The target was small ribosomal subunit protein bS20 from Mesomycoplasma hyopneumoniae.

Target sequence: MANIKSKIKSITKMQKARARNNAIKSRVKTAIKKAKIAISTDASNKSDLIAKAHSEISKAKSKGVFHKNKANRKISRLNLFANTYTTPAQ

Starting antibody Fv, numbered sequentially along each chain: VH: QVQLVQSGAEVKKPGASVKVSCKASGYTFTDYLMNWVRQATGQGLEWMGWINPHSGVTGYAQKFQGRVTMTRNTSISTAYMELSSLRSEDTAVYYCARSLNLDGSMEFHYWGQGTTVTVSS VL: QSVLTQPPSVSAAPGQKVTISCSGSSSNIEDYSVSWYQQLPGTAPKLLIYDDNKRASGIPDRFSGSKSGTSATLGITGLQTGDEADYYCGTVDVSVKLYVVFGGGTKLTVL

In silico complex, binder last:
Amino acid sequence: MANIKSKIKSITKMQKARARNNAIKSRVKTAIKKAKIAISTDASNKSDLIAKAHSEISKAKSKGVFHKNKANRKISRLNLFANTYTTPAQ
Amino acid sequence: QVQLVQSGAEVKKPGASVKVSCKASGYTFTDYLMNWVRQATGQGLEWMGWINPHSGVTGYAQKFQGRVTMTRNTSISTAYMELSSLRSEDTAVYYCARSLNLDGSMEFHYWGQGTTVTVSS
Amino acid sequence: QSVLTQPPSVSAAPGQKVTISCSGSSSNIEDYSVSWYQQLPGTAPKLLIYDDNKRASGIPDRFSGSKSGTSATLGITGLQTGDEADYYCGTVDVSVKLYVVFGGGTKLTVL
């Protein structure tokens, strides 16, 4: 009796954690998508969208959704992507 | 009310260039990207590129890189697409289409009426 | 060949429903917003659906959009003869540089 109730509680907790983690991953994906399009089109708010993407990646790291290596790689790749659209100083 | 009005039809010979204009009204011209999309008779839509009218920055489809130039004149709210070294396969209707310059969106909410360009000897 | 694959044609009777598929990849449909356009004969394309499932202004609710994985679907119910048109899906790919891609188009015939 208690064993079955305890297992049901554990399954419900895992399902809630999975749903929360998927929502965090989705917010990171959306923020990176918007930043990349804004960078590519030289949108006037591209700096704000880059900052938002960095913030969402960092939140995902601090909540344990991404290992720090994955989060650092996502930030680095986004920054490298932004640098391909910097006008050369010539 | 947003409007995009394009220049009239053109007939060109192979090797020539064509420049199509798109005059915008009913909105702040520099707040939105201007895209160019073409369509040959009986064929699908083919994206050519965009211009950011605020900065003048452009992005061209790889197929047209080196042959297409997109410009604008912000004082008359007009975008231009010039295609050089014309071939018979460039015969198409050319559309301008506005997309959002902000929030990273590339949906084409407003289209010009189209400009027919015919390339023949 | 088109990066996004659509059936070349679909048909149904007035009052019926159809779906039009659009198959892409993880670098476009899965990660980026899908839009749908209607092109009536002799006219410029018109936006029907944006952001996967939102109707553009003035578009009746018998038009709907959905997306699952690398595939998107346009649904049209209560077909009318005025719905005979070409239908295009569109999205972006930003893997290297931003470029816009369209499907090859689907001709809808209302019989």

All structures and binding effects were computed rather than measured, and may be mistaken.

## Design 1

Two heavy-chain mutations were made in CDR-H3 of the starting baseline: N to I at position 101 and D to I at position 103. N101 had no consistent target contact, and D103 grazed target K34, N45 and L49.

The pair was predicted to weaken binding greatly and was dropped. No reliable bound structure emerged. Replacing two polar residues with branched hydrophobic ones may have disturbed the loop, but their effects could not be separated.

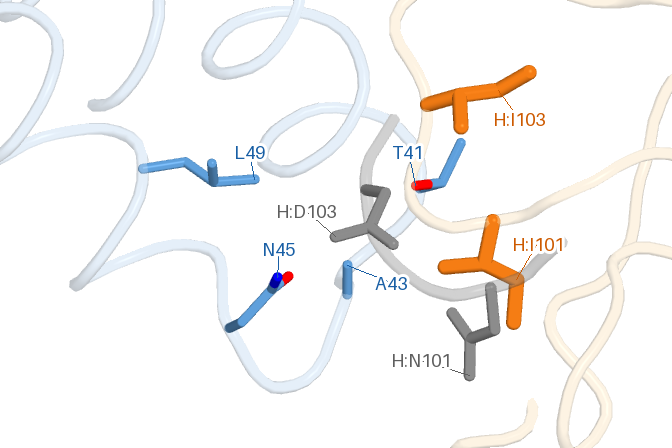
Heavy-chain N to I at position 101 and D to I at position 103, with old side chains in gray, new ones in orange, and target T41, A43, N45 and L49 in blue. Only one of the repeated predictions is pictured each time, with dashes for its possible hydrogen bonds; the text goes by what most predictions agree on, which may be fewer bonds.

## Design 2

The mutation was heavy-chain L to K at position 102, in CDR-H3, where the leucine lightly touched target N45.

Predicted affinity was compromised, and the baseline stayed. The antibody could not be placed on the target with confidence, so there were no contacts to explain the loss.

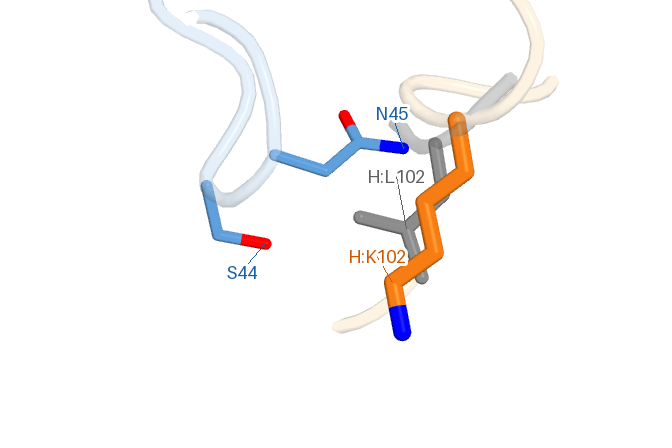
Heavy-chain L to K at position 102, beside target S44 and N45.

## Design 3

Heavy-chain N to K at position 52 was combined with light-chain K to M at position 97 and L to H at position 98. In CDR-H2, N52 hydrogen-bonded to the backbone of target T41 and D42. In CDR-L3, K97 brushed target Y85 and L98 rested against target I37.

With these mutations, modelled binding weakened sharply, and none was kept. The binding position became uncertain. A long lysine probably could not reproduce asparagine's backbone bonds, and histidine may have suited target I37 less well than leucine, though no mutation was tested alone.

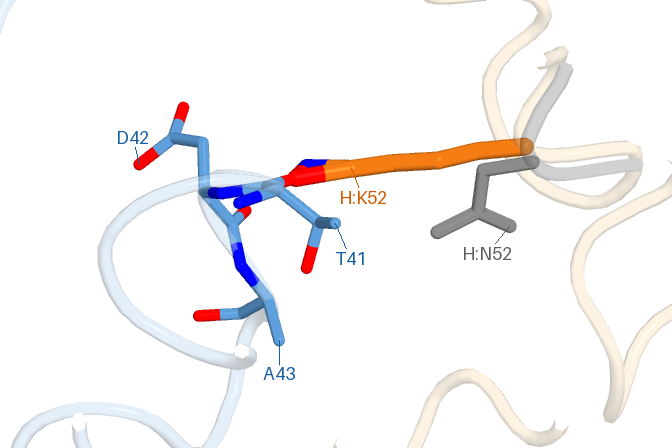
Heavy-chain N to K at position 52, near target T41, D42 and A43, with the old binder overlaid on the new pose.

## Design 4

Heavy-chain W to N at position 50 changed a CDR-H2 residue that lay against target S40 and T41.

The computed verdict for binding was severe impairment, so tryptophan stayed. No dependable complex was obtained. The small, polar asparagine likely could not replace the broad surface that the indole ring offered to the end of this target helix.

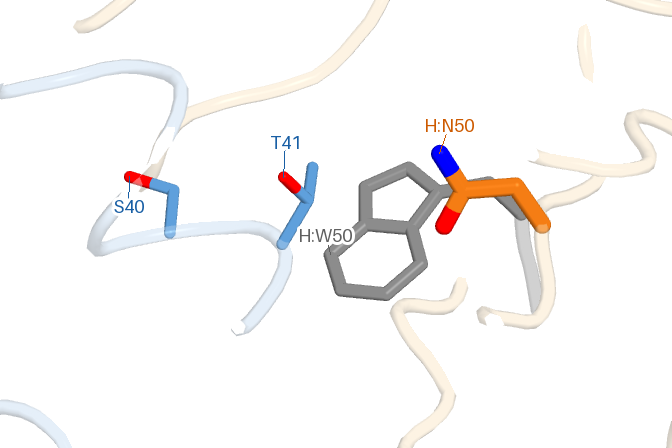
Heavy-chain W to N at position 50, with target S40 and T41.

## Design 5

Light-chain Y to F at position 32 removed the hydroxyl from a CDR-L1 ring that leaned on target K33.

The mutation was predicted to weaken binding and was not kept. F32 contacted target K33, K36 and I37. Heavy-chain D103 gained packing and a salt bridge with target K34, while heavy-chain W50 lost target S40. These contacts did not readily explain the decline, although the ring's polar group may have mattered beside the target lysines.

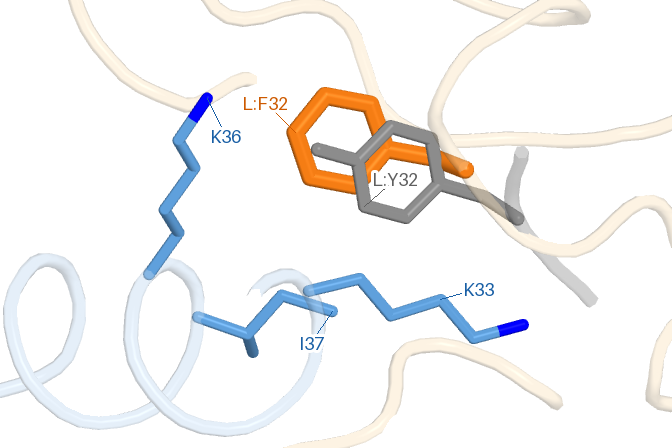
Light-chain Y to F at position 32, with target K33, K36 and I37.

## Design 6

Light-chain D to E at position 31 lengthened a CDR-L1 acid that formed a salt bridge with target K29.

Predicted affinity was slightly improved, and this became the baseline. E31 kept the negative charge but gave up the salt bridge and only grazed target K33. The contacts did not account for the small gain.

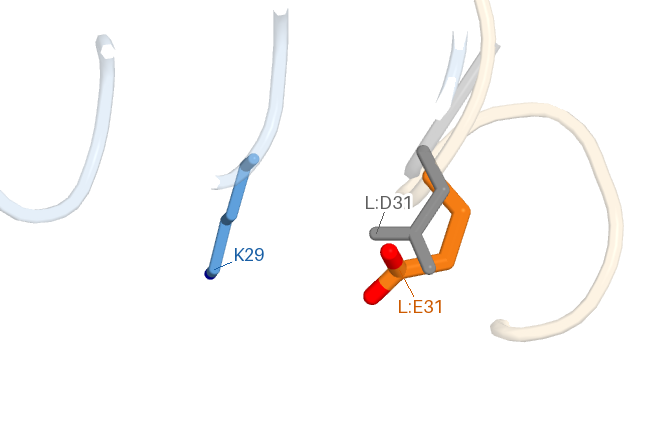
Light-chain D to E at position 31, with target K29.

## Design 7

The mutation was heavy-chain H to D at position 54, in CDR-H2. The histidine had no lasting contact with the target.

With aspartate, modelled binding held about steady, and the baseline was unchanged. D54 just reached target S44, and heavy-chain L102 gained a backbone hydrogen bond to target N45. Position 54 probably lay too near the rim to matter much by itself.

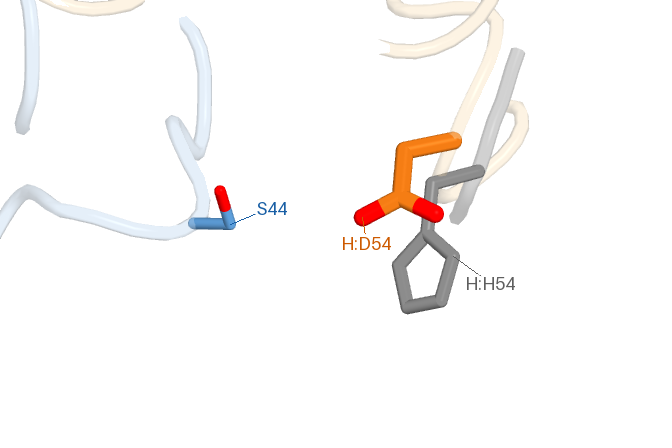
Heavy-chain H to D at position 54, beside target S44.

## Design 8

Heavy-chain S to H at position 55 enlarged a CDR-H2 residue that hydrogen-bonded to target D42.

The predicted verdict for binding was impairment, and serine stayed. H55 pressed against target D42 and hydrogen-bonded to both its side chain and its backbone. Backbone hydrogen bonds also appeared from heavy-chain L102 to target N45 and from light-chain K97 to target Y85. Light-chain V94 gained target I37, but light-chain L98 lost target I37 and S40. That lost packing may have outweighed the added bonds.

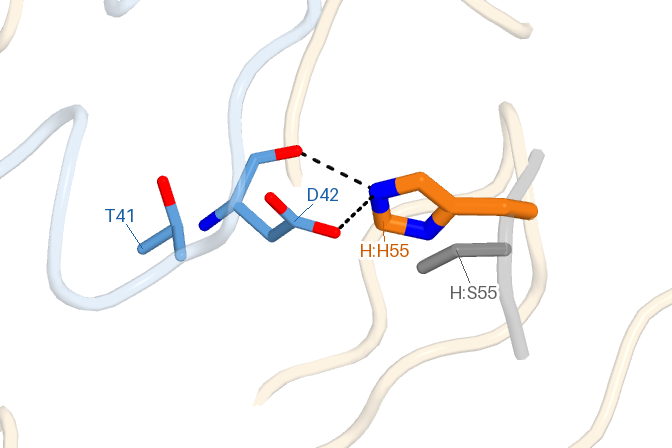
Heavy-chain S to H at position 55, with target T41 and D42.

## Design 9

Heavy-chain G to F at position 104 was paired with light-chain E to W at position 31. G104, in CDR-H3, skimmed target I37, T41 and A43, while E31 grazed target K33.

The pair was predicted to weaken binding greatly and was discarded. No trustworthy binding geometry remained. There may have been no room for a ring in place of glycine, and losing an acid near the target lysines could also have contributed.

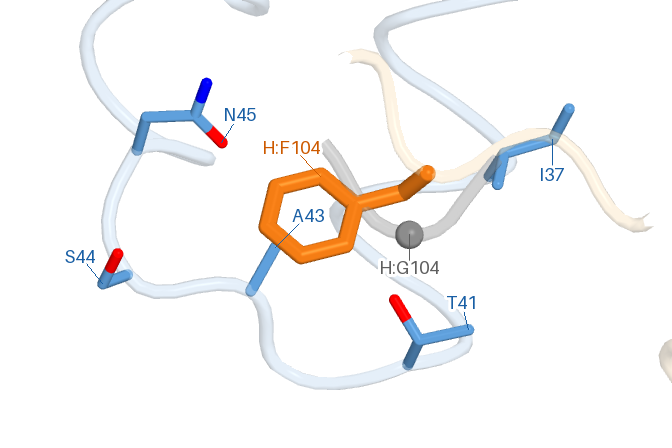
Heavy-chain G to F at position 104, with target I37, T41, A43, S44 and N45.

## Design 10

This design combined heavy-chain D to N at position 103 with light-chain S to D at position 33 and V to L at position 94. D103 made glancing contacts with target K34, I37, A38, A43, N45 and L49. S33, in CDR-L1, hydrogen-bonded to target K33, and V94, in CDR-L3, sat against target K36 and F81.

Predicted affinity was improved, and all three mutations entered the baseline. Light-chain D33 formed a salt bridge with target K33, and light-chain L94 kept the valine's partners. Heavy-chain N103 lightly touched target K34, N45 and L49. Charge pairing and fuller hydrophobic packing were both plausible causes, which this design could not distinguish.

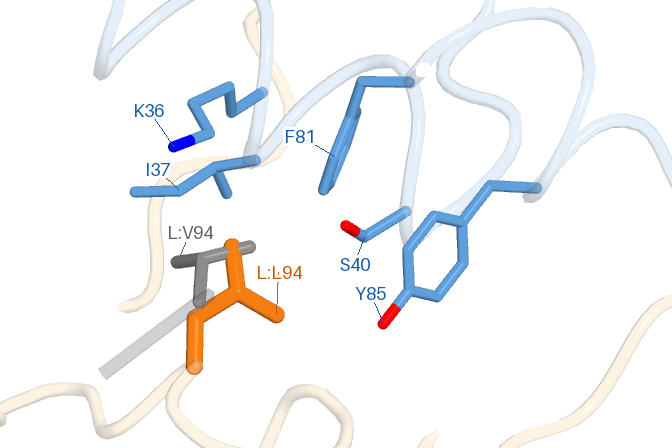
Light-chain V to L at position 94, with target K36, I37, S40, F81 and Y85.

## Design 11

The heavy-chain mutations were W to Y at position 50, N to Y at position 103 and S to F at position 105. W50 rested on target T41. In CDR-H3, N103 brushed target K34, N45 and L49, and S105 brushed target I37.

With these mutations, computed binding weakened sharply, and the baseline stayed. Y50 kept target T41 and hydrogen-bonded to the backbone of target S40. Y103 packed against the asparagine's former neighbours and hydrogen-bonded to target N45, while F105 covered target I37 and T41.

However, the antibody shifted on the target. Light-chain D33 gained packing with target K33, but heavy-chain S55 lost its bond to target D42, and light-chain Y32 and L98 both lost target I37. Added bulk in CDR-H3 may have displaced the light chain, though the change at position 50 could have shared responsibility.

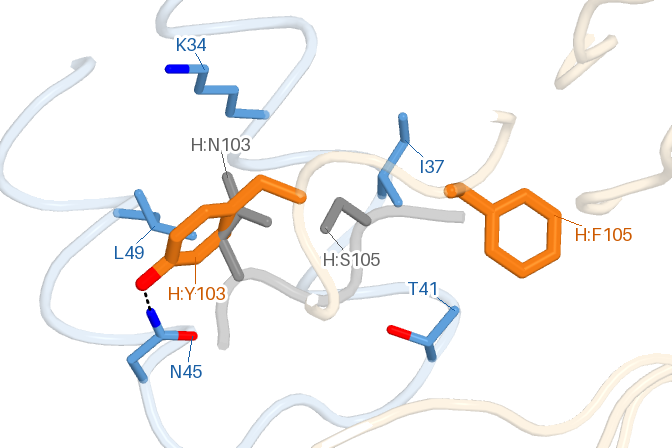
Heavy-chain N to Y at position 103 and S to F at position 105, with target K34, I37, T41, N45 and L49.

## Design 12

Light-chain Y to W at position 32 enlarged the ring that now lay against target K33 and I37.

The computed verdict for binding was essentially no change, so the baseline kept tyrosine. W32 added target K36 to those contacts. Heavy-chain G56 and V57 gained backbone hydrogen bonds to target Q90, while heavy-chain S55 lost its bond to target D42. Unlike phenylalanine, tryptophan retained a hydrogen-bond donor, which may have been why it was tolerated.

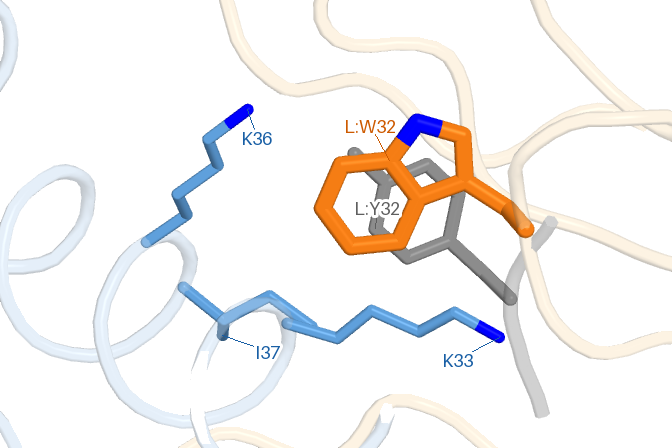
Light-chain Y to W at position 32, with target K33, K36 and I37.

## Design 13

Heavy-chain N to D at position 103 restored the starting residue. N103 had only slight contact with target K34, N45 and L49.

The mutation left predicted binding about unchanged and was not adopted. D103 grazed target I37, A38, T41, A43, N45 and L49, and heavy-chain W50 regained target S40. Acid and amide appeared interchangeable here, suggesting that the gain in design 10 came from one or both light-chain mutations.

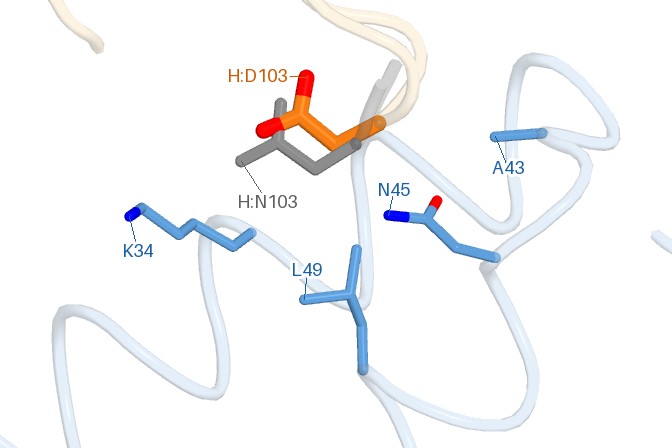
Heavy-chain N to D at position 103, with target K34, A43, N45 and L49.

## Design 14

Heavy-chain L to K at position 102 and N to D at position 103 were joined by light-chain K to R at position 97. The old contacts were all faint: L102 with target A43 and N45, N103 with target K34, N45 and L49, and K97 with target Y85.

Predicted affinity was essentially unaltered, and the baseline stood. Heavy-chain K102 made a backbone hydrogen bond to target N45, heavy-chain D103 formed a salt bridge with target K34, and light-chain R97 brushed target Y85 and T86. Heavy-chain W50 and V57 gained target S40 and T87, respectively, while light-chain L94 lost target K36. Gains and losses may have cancelled. The cost of lysine in design 2 was apparently either offset or dependent on the surrounding sequence.

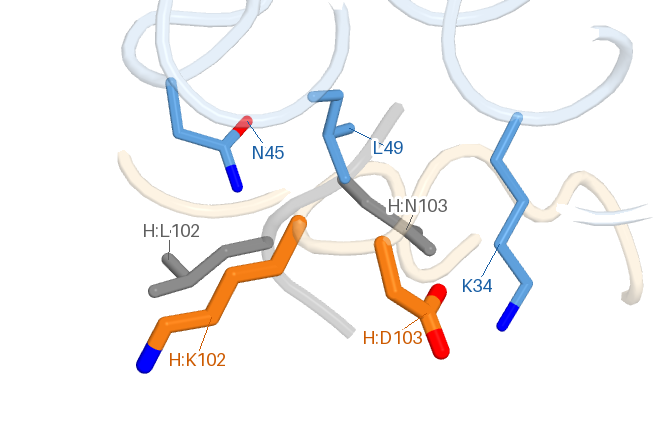
Heavy-chain L to K at position 102 and N to D at position 103, with target K34, N45 and L49.

## Design 15

Heavy-chain H to D at position 54 was combined with light-chain Y to W at position 32. H54 had no regular target partner, and Y32 leaned on target K33 and I37.

With both mutations, modelled binding improved, and this became the baseline. D54 grazed target S44, W32 spanned target K33, K36 and I37, and heavy-chain S55 lost its bond to target D42. Each mutation had been neutral alone, although D54 was tested on an earlier baseline. A wider ring and extra negative charge toward a lysine-rich target may have given small benefits that showed only together.

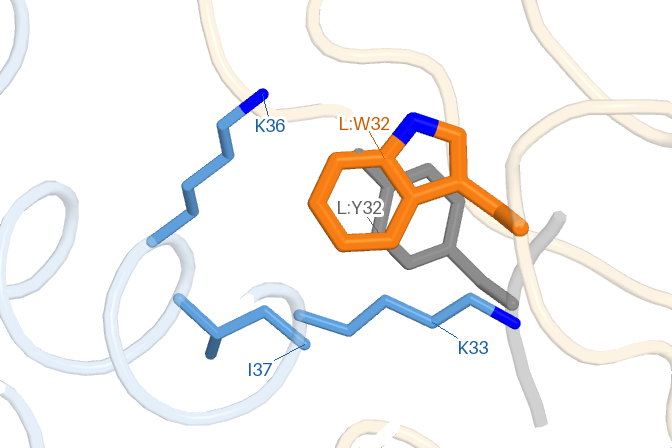
Light-chain Y to W at position 32, beside target K33, K36 and I37.

## Design 16

Light-chain E to D at position 31 and L to V at position 94 restored two shorter starting residues. E31 skimmed target K33 and K36, and L94 lay against target K36 and F81.

The predicted verdict for binding was impairment, and the baseline was retained. D31 grazed only target K33, and V94 kept only target F81, although heavy-chain N103 gained packing and a hydrogen bond with target N45. Losing reach to target K36 was a likely cause, but neither mutation could be singled out.

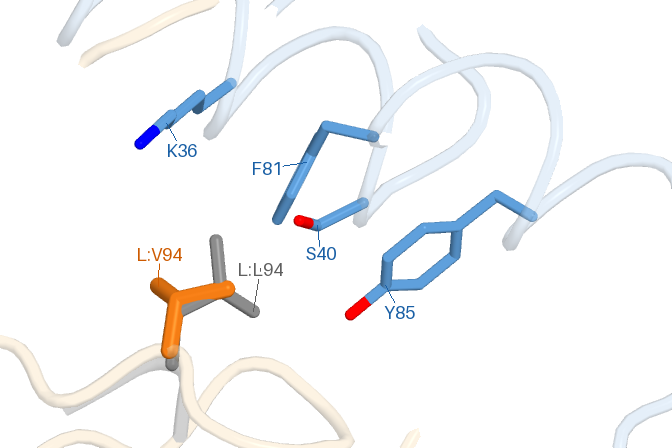
Light-chain L to V at position 94, with target K36, S40, F81 and Y85.

## Final design and target preferences

Design 15 was the best overall and was predicted to bind far better than the start, with moderate confidence in its modelled interface. It carried heavy-chain D54 and N103 and light-chain E31, W32, D33 and L94.

Final sequence: VH: QVQLVQSGAEVKKPGASVKVSCKASGYTFTDYLMNWVRQATGQGLEWMGWINPDSGVTGYAQKFQGRVTMTRNTSISTAYMELSSLRSEDTAVYYCARSLNLNGSMEFHYWGQGTTVTVSS VL: QSVLTQPPSVSAAPGQKVTISCSGSSSNIEEWDVSWYQQLPGTAPKLLIYDDNKRASGIPDRFSGSKSGTSATLGITGLQTGDEADYYCGTVDLSVKLYVVFGGGTKLTVL

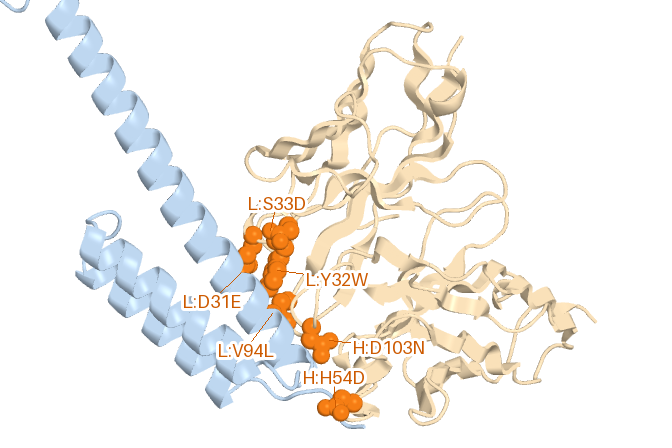
The whole final complex, with the target in pale blue, the binder in pale orange and side chains that differ from the start as orange spheres.

The predictions favored a light chain that met the target's helical lysines with both negative charge and nonpolar surface. Light-chain D33 paired with target K33, although light-chain framework K67 left a like charge nearby. Light-chain position 32 suited an aromatic ring with a polar group, with tryptophan covering target K33, K36 and I37. Light-chain L94 supplied hydrophobic packing against target K36 and F81, and light-chain L98 against target S40. Glutamate was slightly preferred to aspartate at light-chain position 31.

On the heavy chain, the predictions favored keeping the large W50 ring, which joined L33 on target T41, and the N52 amide, which bonded to the backbone of target T41 and D42. Heavy-chain M106 gave target I37 a hydrophobic partner. Heavy-chain position 103 accepted asparagine or aspartate, with N103 finally resting on target A43 and making a backbone hydrogen bond to target N45.

The single mutations to avoid were asparagine at heavy-chain position 50, histidine at heavy-chain position 55, phenylalanine at light-chain position 32 and, at least in the starting sequence, lysine at heavy-chain position 102. Combinations that put bulky or hydrophobic residues at heavy-chain positions 101 and 103 to 105 were strongly disfavored, even when they added contacts, so the predictions favored keeping those residues small or polar.